The target was an Arm DNA-binding domain-containing protein from Sphingobacteriaceae, possibly one domain of the full protein. Its site was a mostly helical surface with acidic, polar and hydrophobic patches.

Target sequence: MEQEKRSTFKLLFYLKKNEPKKNGNVPVMGRITIDGIPKSFSTKLDINPNNWDLKHGRVLGKSAQALGTNLKLDNIRVRINKIYDDMLKDEGFATAQKVKLSFLGVGVMDDAILKVFKEQNEDFEKMVTSRPVGR

Starting antibody Fv: VH: EVQLVQSGAEVKKPGSSVKVSCKASGGTFSTSNISWVRQAPGQGLEWMGVIIVAYRIANYAQKFQGRVTITADESTSTAYMELSSLRSEDTAVYYCARGWYFVFLLSSWGQGTLVTVSS VL: NFMLTQPHSVSESPGKTVTISCTRSSGSIESYDVQWYQQRPGSAPTTVIYENDLRSSGVPDRFSGSIDSSSNSASLTISGLKTEDEADYYCQSSELPTLLVVFGGGTKLTVL

The predicted pose of the binder on its target:
Amino acid sequence: MEQEKRSTFKLLFYLKKNEPKKNGNVPVMGRITIDGIPKSFSTKLDINPNNWDLKHGRVLGKSAQALGTNLKLDNIRVRINKIYDDMLKDEGFATAQKVKLSFLGVGVMDDAILKVFKEQNEDFEKMVTSRPVGR
Amino acid sequence: EVQLVQSGAEVKKPGSSVKVSCKASGGTFSTSNISWVRQAPGQGLEWMGVIIVAYRIANYAQKFQGRVTITADESTSTAYMELSSLRSEDTAVYYCARGWYFVFLLSSWGQGTLVTVSS
Amino acid sequence: NFMLTQPHSVSESPGKTVTISCTRSSGSIESYDVQWYQQRPGSAPTTVIYENDLRSSGVPDRFSGSIDSSSNSASLTISGLKTEDEADYYCQSSELPTLLVVFGGGTKLTVL
């Protein structure tokens, strides 16, 4: 009988408190752990450390900043979970390094696609004499 | 387990073009990256370029810019490499090799396609 | 763009240990994974090391990989050399977002 391969996966958000910015905010980091091996990445977000819920890895409160930051953290979680699930389906195994690299690569491509789309939309708007609505 | 099967050997004249195919089976083709790597007789591995299948974005080594085109057909799970303006120096074995999305570990390799350029 | 430099050849006796170096010309060796491929004559390359130091499935534990930030290099070490280890070895790394893949020049390992 062939034993099925098992994989464990965690994603944790935490603060890098030893690198405060001028305004006192600290970077929010992510840590992907697969089969006990962790890899960290920058979320590119920062927060006032007094507003951080250590237990749940989220921003406390219901301010626009808190809700916006938590939405971004939720989107990161959804994307990383999808990458992990797709990697297991496609490759039969995953490592934290591969998931991290894939997340970063997808982000680079999405940013490049968005930049081209903005440039084309601005060119079209100039032709028809209207300005794009902000996103 | 992904397997890559390439088209057969070709003999070409200088100035012509060659198009090599690389059919993938097993795994998911749409999430692949496919590199093309050549090896002239007695020489090392030379990366020519890559396509990220899901984004249909290709990038080429500077040496081959303008002469190489790498494409993919998701309906047949096949990647293609076309090299134009062939010279005798292009005589080599051409490999396709597969990674996953933006992971450039080339975990699967085709068997290679010998392209001989002679008059 | 960056280059990976390997010695052209190395040789050693059966049972001994050999180390093949791979030096990165610009950017940090730590920034992107280093892979090592083995190629025997007439065959496609096969992976022996990925993610700097992980062995591919079926690769004996006498093969090991490492990186050294101070010299900006990677190393493939083969202990207990066997005649079947005689092959060409290539290091490889990459760069994102440029979608660049780079191979070293290759090292012919001779087992005398």
């Amino acid at each position: 009988m062939e034993q099925e391969k098992r994989s464990t996966f965690k994603l944790l958000f935490y603060l890098k408190k030893n690198e405060p910015k001028k305004n006192g905010n600290v970077p929010v980091m992510g840590r992907i752990t697969i089969d006990g091996i962790p890899k960290s990445f920058s979320t590119k977000l920062d927060i006032n450390p007094n507003n951080w819920d250590l237990k749940h890895g989220r921003v406390l409160g219901k301010s626009a900043q808190a809700l916006g930051t938590n939405l971004k953290l939720d989107n990161i979680r959804v994307r990383i979970n999808k990458i992990y699930d797709d990697m297991l389906k496609d490759e039969g195994f995953a490592t934290a390094q591969k998931v991290k690299l894939s997340f970063l690569g997808v982000g680079v491509m999405d940013d490049a696609i968005l930049k081209v789309f903005k440039e084309q939309n601005e060119d079209f708007e100039k032709m028809v004499t209207s300005r794009p609505v902000g996103r | 387990e992904v397997q890559l099967v390439q088209s057969g050997a070709e003999v070409k004249k200088p100035g012509s073009s060659v198009k090599v195919s690389c059919k993938a089976s097993g795994g998911t083709f749409s999430t692949s990256n496919i590199s093309w790597v050549r090896q002239a007789p007695g020489q090392g591995l030379e990366w020519m370029g890559v396509i990220i299948v899901a984004y249909r974005i290709a990038n080429y080594a500077q040496k081959f810019q303008g002469r190489v085109t790498i494409t993919a057909d998701e309906s047949t799970s096949t990647a293609y490499m076309e090299l134009s303006s062939l010279r005798s120096e292009d005589t080599a074995v051409y490999y396709c090799a597969r990674g996953w999305y933006f992971v450039f570990l080339l975990s699967s390799w085709g068997q290679g396609t010998l392209v001989t350029v002679s008059s | 763009n960056f280059m990976l430099t390997q010695p052209h050849s190395v040789s050693e006796s059966p049972g001994k240990t050999v180390t093949i170096s791979c030096t990165r010309s610009s950017g940090s060796i730590e920034s992107y994974d280093v892979q090592w491929y083995q190629q025997r004559p007439g065959s496609a390359p096969t992976t022996v090391i990925y993610e700097n130091d992980l062995r591919s499935s079926g690769v004996p534990d006498r093969f090991s990989g490492s990186i050294d930030s101070s010299s900006n290099s990677a190393s493939l070490t083969i202990s207990g050399l066997k005649t079947e280890d005689e092959a060409d070895y290539y290091c490889q790394s990459s760069e994102l977002p440029t979608l660049l893949v780079v191979f070293g020049g290759g090292t012919k390992l001779t087992v005398l």

Nothing was measured in the lab: structures were computed, and each effect was judged from the predicted interface. HC and LC mark the binder's heavy and light chains, numbered sequentially along each.

At the start, HC Trp100 in CDR-H3 lay against target Ile83, Asp86, Met87, Asp90 and Glu91, and HC Arg98 formed a salt bridge with that glutamate. HC Phe102 and Tyr55 covered a hydrophobic stretch around target Met109, while LC Asp33 and Glu51 met target Gln97 and Thr95.

Design 1 changed HC Leu105 to Pro and LC Glu95 to Leu, and ranked far lower than the start. The CDR-H3 leucine had only grazed target Lys98, and the CDR-L3 glutamate had no consistent partner. The variant could not be placed reliably on the target. Lost contacts explained little, though proline may have distorted CDR-H3 by restricting its backbone.

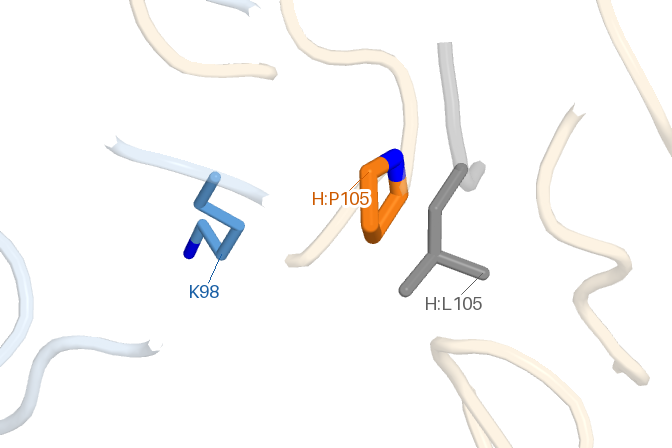
HC Leu105 to Pro near target Lys98, with the old side chain gray, the new one orange and the target blue. Each close-up shows one of several predicted models, with close polar atoms joined by dashes; some don't hold up in repeat predictions, and the text doesn't count them.

Design 2, HC Thr28 to Asn with LC Glu51 to Tyr, scored far below the start. The CDR-H1 threonine had hydrogen-bonded to target Asp90, while the CDR-L2 glutamate had bonded to target Thr95 and rested against Gln97. No dependable complex emerged. A bulky ring may have fitted poorly in that polar patch, but either mutation could have been responsible.

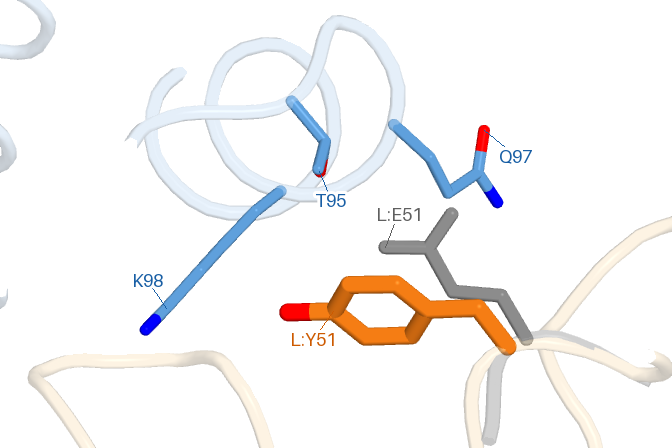
LC Glu51 to Tyr beside target Thr95, Gln97 and Lys98.

With HC Ser32 to Arg and HC Leu105 to Pro, design 3 ranked lower than the start. The CDR-H1 serine had made no lasting contact, the leucine very little, and the variant's placement was uncertain. Both designs containing this proline had fallen, which suggested a problem with loop shape without proving it.

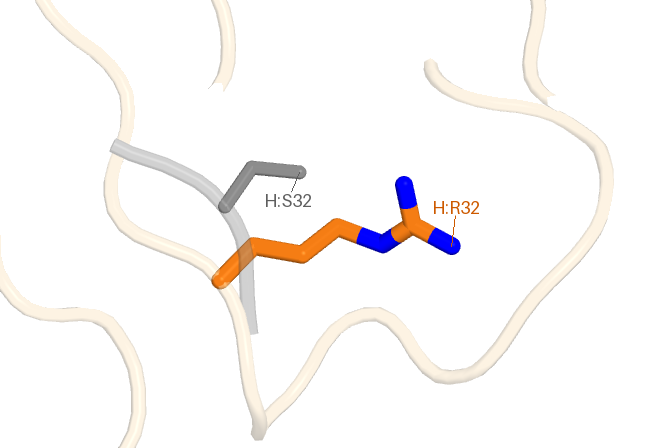
HC Ser32 to Arg, with no target residue close enough to draw.

Design 4 combined HC Thr31 to Asn with HC Ser107 to Arg and scored far above the start. Asparagine preserved the hydrogen bond to target Asp90. Where the CDR-H3 serine had lacked a steady partner, arginine formed a salt bridge with target Glu91, hydrogen-bonded to its backbone and lay against Phe93. LC Glu51 also gained a salt bridge to target Lys98. Arginine's reach and charge offered the likelier explanation, although it was not tested alone. Both mutations were carried forward in what became the current lead.

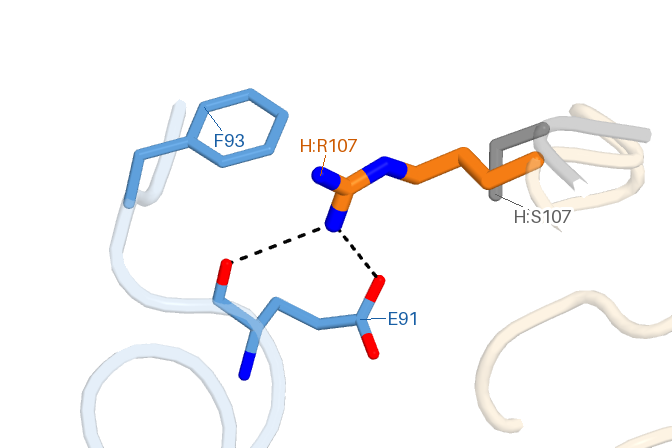
HC Ser107 to Arg with target Glu91 and Phe93.

Design 5 took HC Val103 to Asn and HC Arg107 to Asn, ranking far lower than the current lead. Valine had packed against target Lys98, which its polar replacement only brushed. HC Asn107 lost both bonds to target Glu91 and scarcely reached Phe93, and the bridge from LC Glu51 to target Lys98 disappeared. Losses of packing and charge pairing probably both contributed.

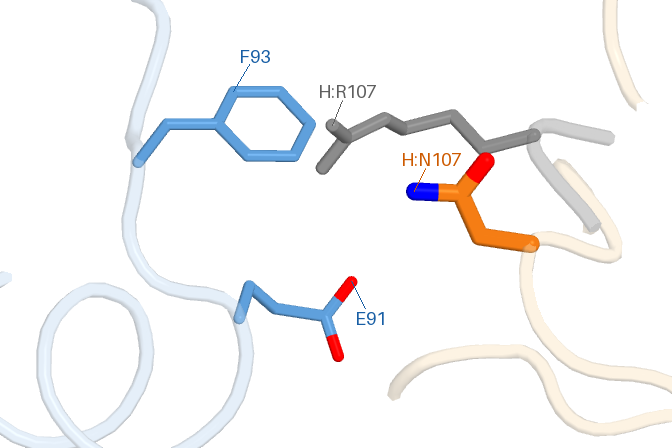
HC Arg107 to Asn beside target Glu91 and Phe93.

HC Arg98 to His, LC Asp33 to Tyr and LC Glu51 to Ser put design 6 far below the current lead. The original residues had supplied salt bridges to target Glu91 and Lys98 and hydrogen bonds to Gln97 and Thr95. The new arrangement was too uncertain to read, but removing several complementary charges at once was a plausible cause.

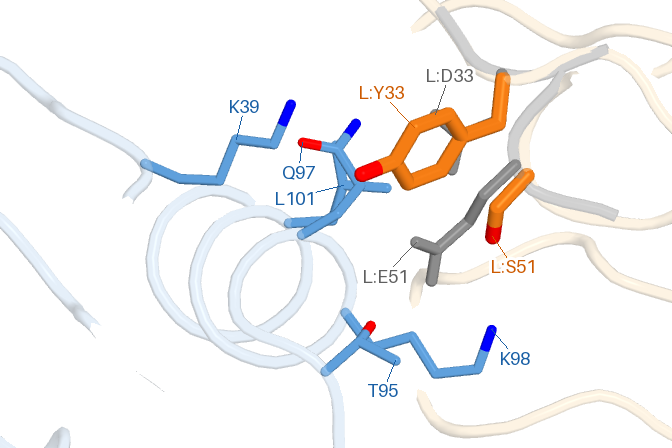
LC Asp33 to Tyr and Glu51 to Ser, overlaid on the earlier pose near target Thr95, Gln97 and Lys98.

Design 7 carried HC Trp100 to His and HC Arg107 to Tyr, and ranked far lower than the current lead. The smaller histidine still touched target Asp86, Met87 and Asp90, but lost Ile83, Glu91 and the hydrogen bond to Asp90. Tyrosine rested on target Glu91 without pairing with its charge. The binder shifted, and new hydrogen bonds from CDR-H1 apparently did not compensate.

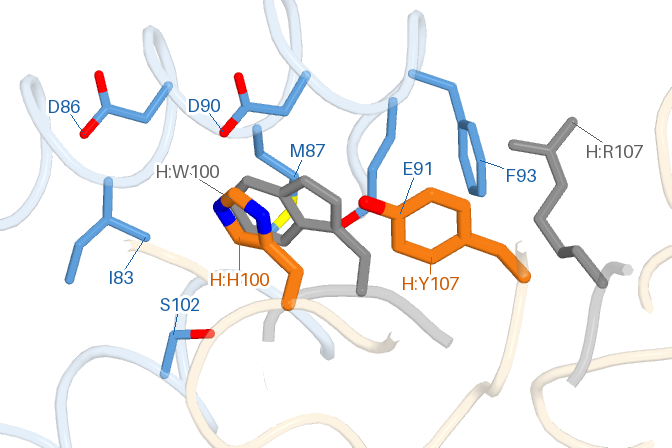
HC Trp100 to His and Arg107 to Tyr among target Ile83, Asp86, Met87, Asp90, Glu91 and Phe93.

In design 8, HC Tyr101 to Ser, Val103 to Gln and Arg107 to Tyr together scored far below the current lead. These CDR-H3 positions had contacted target Val106, Lys98 and the Glu91/Phe93 pair, respectively. The prediction gave no trustworthy placement, so the drop could not be traced to any one of them.

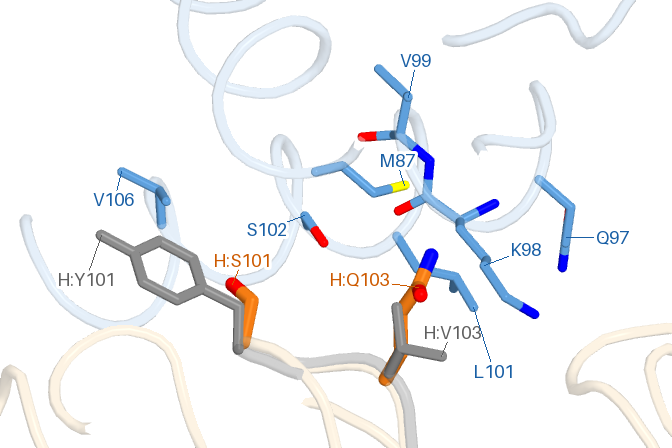
HC Val103 to Gln and Tyr101 to Ser, overlaid on the earlier pose near target Lys98, Ser102 and Val106.

Design 9 paired HC Phe102 to Leu with LC Glu51 to Asp and ranked far lower than the current lead. Leucine retained target Gly105 and Met109 but lost Ser102 and Val106. Aspartate kept the salt bridge to target Lys98 while losing Thr95 and Gln97. Both mutations preserved general chemical character, so size and reach seemed to matter at one or both positions.

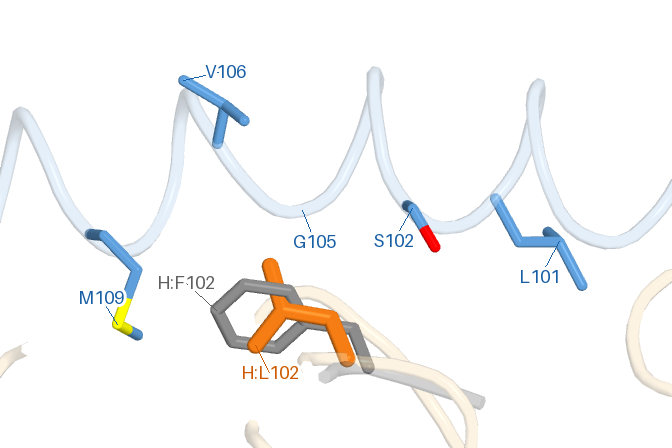
HC Phe102 to Leu against target Ser102, Gly105, Val106 and Met109.

Design 10, HC Arg107 to Phe with LC Tyr50 to Phe, scored far below the current lead. HC Phe107 held none of arginine's contacts with target Glu91 and Phe93. In the framework, LC Phe50 still met target Phe93 but no longer Lys98, which also lost its bridge to LC Glu51. Removing a charge and a hydroxyl may have left this partly charged surface poorly matched.

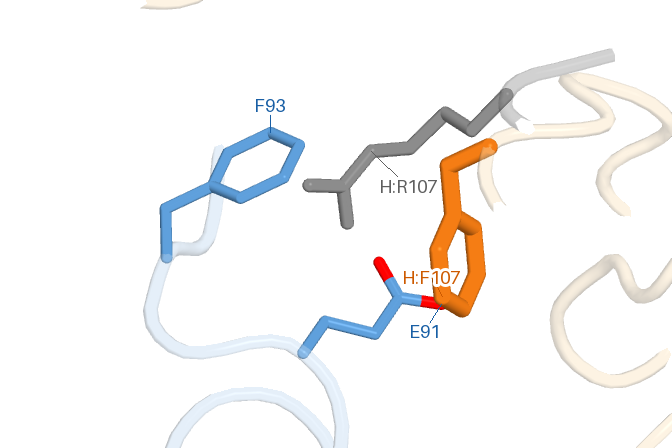
HC Arg107 to Phe near target Glu91 and Phe93.

Changing HC Tyr101 to Phe and HC Arg107 to Asn left design 11 ranked lower than the current lead. Phenylalanine sat against target Val106 as tyrosine had, whereas asparagine gave up target Glu91 and only skimmed Phe93. The contacts thus pointed to the missing arginine as the likelier cause.

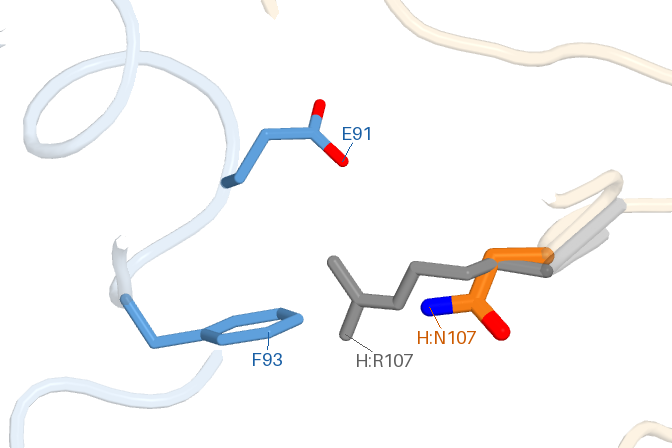
HC Arg107 to Asn with target Glu91 and Phe93.

Design 12 introduced HC Tyr55 to Ile, HC Phe102 to Ile and LC Leu99 to Trp, and scored below the current lead. In CDR-H2, HC Ile55 maintained contact with target Met109 and Ile113, and in CDR-L3, tryptophan packed against the same methionine, which leucine had hardly reached. HC Ile102, however, lost target Val106, as leucine had in design 9. A flat ring may span this helical face better than a branched side chain.

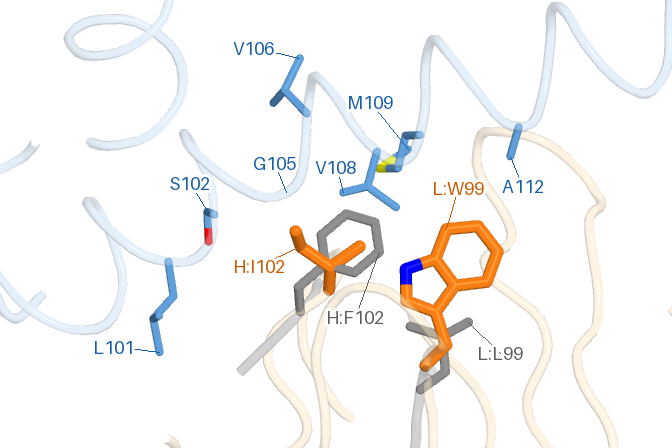
HC Phe102 to Ile and LC Leu99 to Trp around target Gly105, Val106 and Met109.

Design 13, HC Asn31 to His with HC Tyr101 to Arg, ranked higher than the current lead. Histidine kept the hydrogen bond to target Asp90 and added contact with Asp86. Arginine traded tyrosine's packing on target Val106 for a salt bridge to Asp86 and contact with Ser102. Another positive charge plausibly suited the acidic helix, though the two effects were not separated. This design became the current lead.

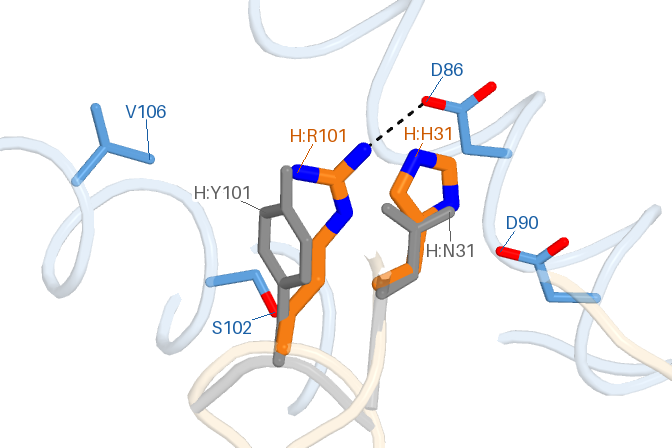
HC Asn31 to His and Tyr101 to Arg with target Asp86, Asp90, Ser102 and Val106.

With HC His31 to Asn, LC Tyr32 to Asn and LC Pro97 to Arg, design 14 scored above the current lead. The restored HC Asn31 still bonded to target Asp90 but left Asp86, against which HC Arg101 now packed. LC position 32 had no stable contact before or after, and LC position 97 remained at the fringe of target Val108. These small differences did not clearly explain the gain. All three mutations were carried forward.

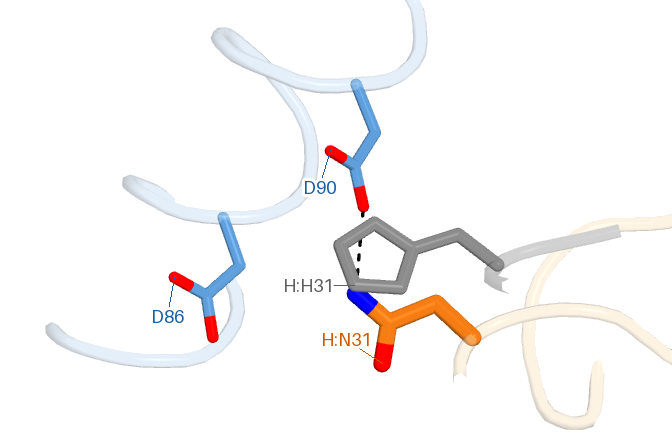
HC His31 to Asn beside target Asp86 and Asp90.

Design 15 changed HC Tyr55 to Ser, Ile57 to Phe and Arg107 to Ser, and ranked about level with the current lead, which was retained. HC Ser55 kept target Met109 but lost Ile113. HC Phe57 added target Ala112 to the existing Met109 contact, and HC Ile52 also reached that methionine. HC Ser107 lost the hold on target Glu91 and Phe93. New CDR-H2 packing may have offset this, or HC Arg101 may have made the other arginine less necessary.

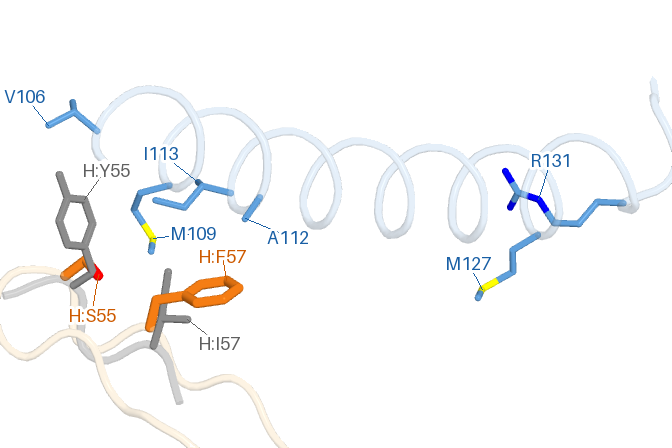
HC Ile57 to Phe and Tyr55 to Ser near target Met109, Ala112 and Ile113.

Design 14 was the best overall, ranking far higher than the start with a confidently predicted interface. It differed from the start by HC Thr31 to Asn, Tyr101 to Arg and Ser107 to Arg, and by LC Tyr32 to Asn and Pro97 to Arg.

Final sequences: VH: EVQLVQSGAEVKKPGSSVKVSCKASGGTFSNSNISWVRQAPGQGLEWMGVIIVAYRIANYAQKFQGRVTITADESTSTAYMELSSLRSEDTAVYYCARGWRFVFLLRSWGQGTLVTVSS VL: NFMLTQPHSVSESPGKTVTISCTRSSGSIESNDVQWYQQRPGSAPTTVIYENDLRSSGVPDRFSGSIDSSSNSASLTISGLKTEDEADYYCQSSELRTLLVVFGGGTKLTVL

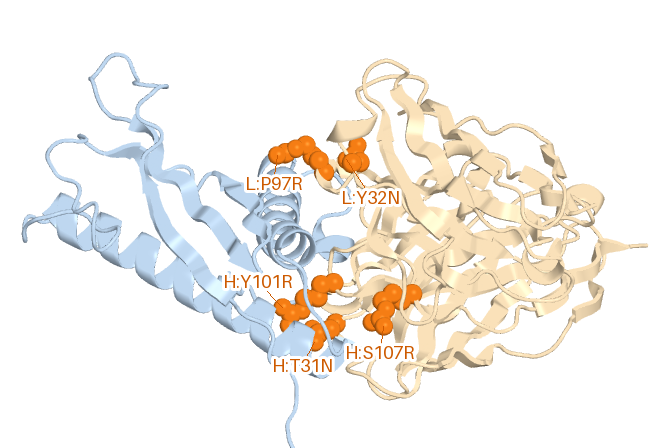
The final complex, with the target pale blue, the binder pale orange and side chains that differ from the start as orange spheres.

The predictions favored a binder that met the target's acidic helix with long, positive side chains: HC Arg101 at target Asp86, and HC Arg98 and Arg107 at target Glu91. Alongside them, HC Trp100 supplied a broad ring, and HC Thr28 and Asn31 offered hydrogen bonds to target Asp90. The stretch from target Leu104 to Ile113 suited hydrophobic partners, with an aromatic at HC 102 supported by HC 55 and 57 and by LC Leu96 and Leu99. Around target Thr95, Gln97 and Lys98, the favored designs kept acidic LC Asp33 and Glu51, with packing from LC Tyr50 and HC Val103.

Because mutations always came in groups, the cautions remained inferences. The predictions disfavored designs with proline at HC 105, smaller side chains at HC 100 or 102, polar ones at HC 103, or replacements for LC Glu51. Losing HC Arg107 was tolerated only in a design that had, among other changes, HC Arg101 and rearranged packing around target Met109.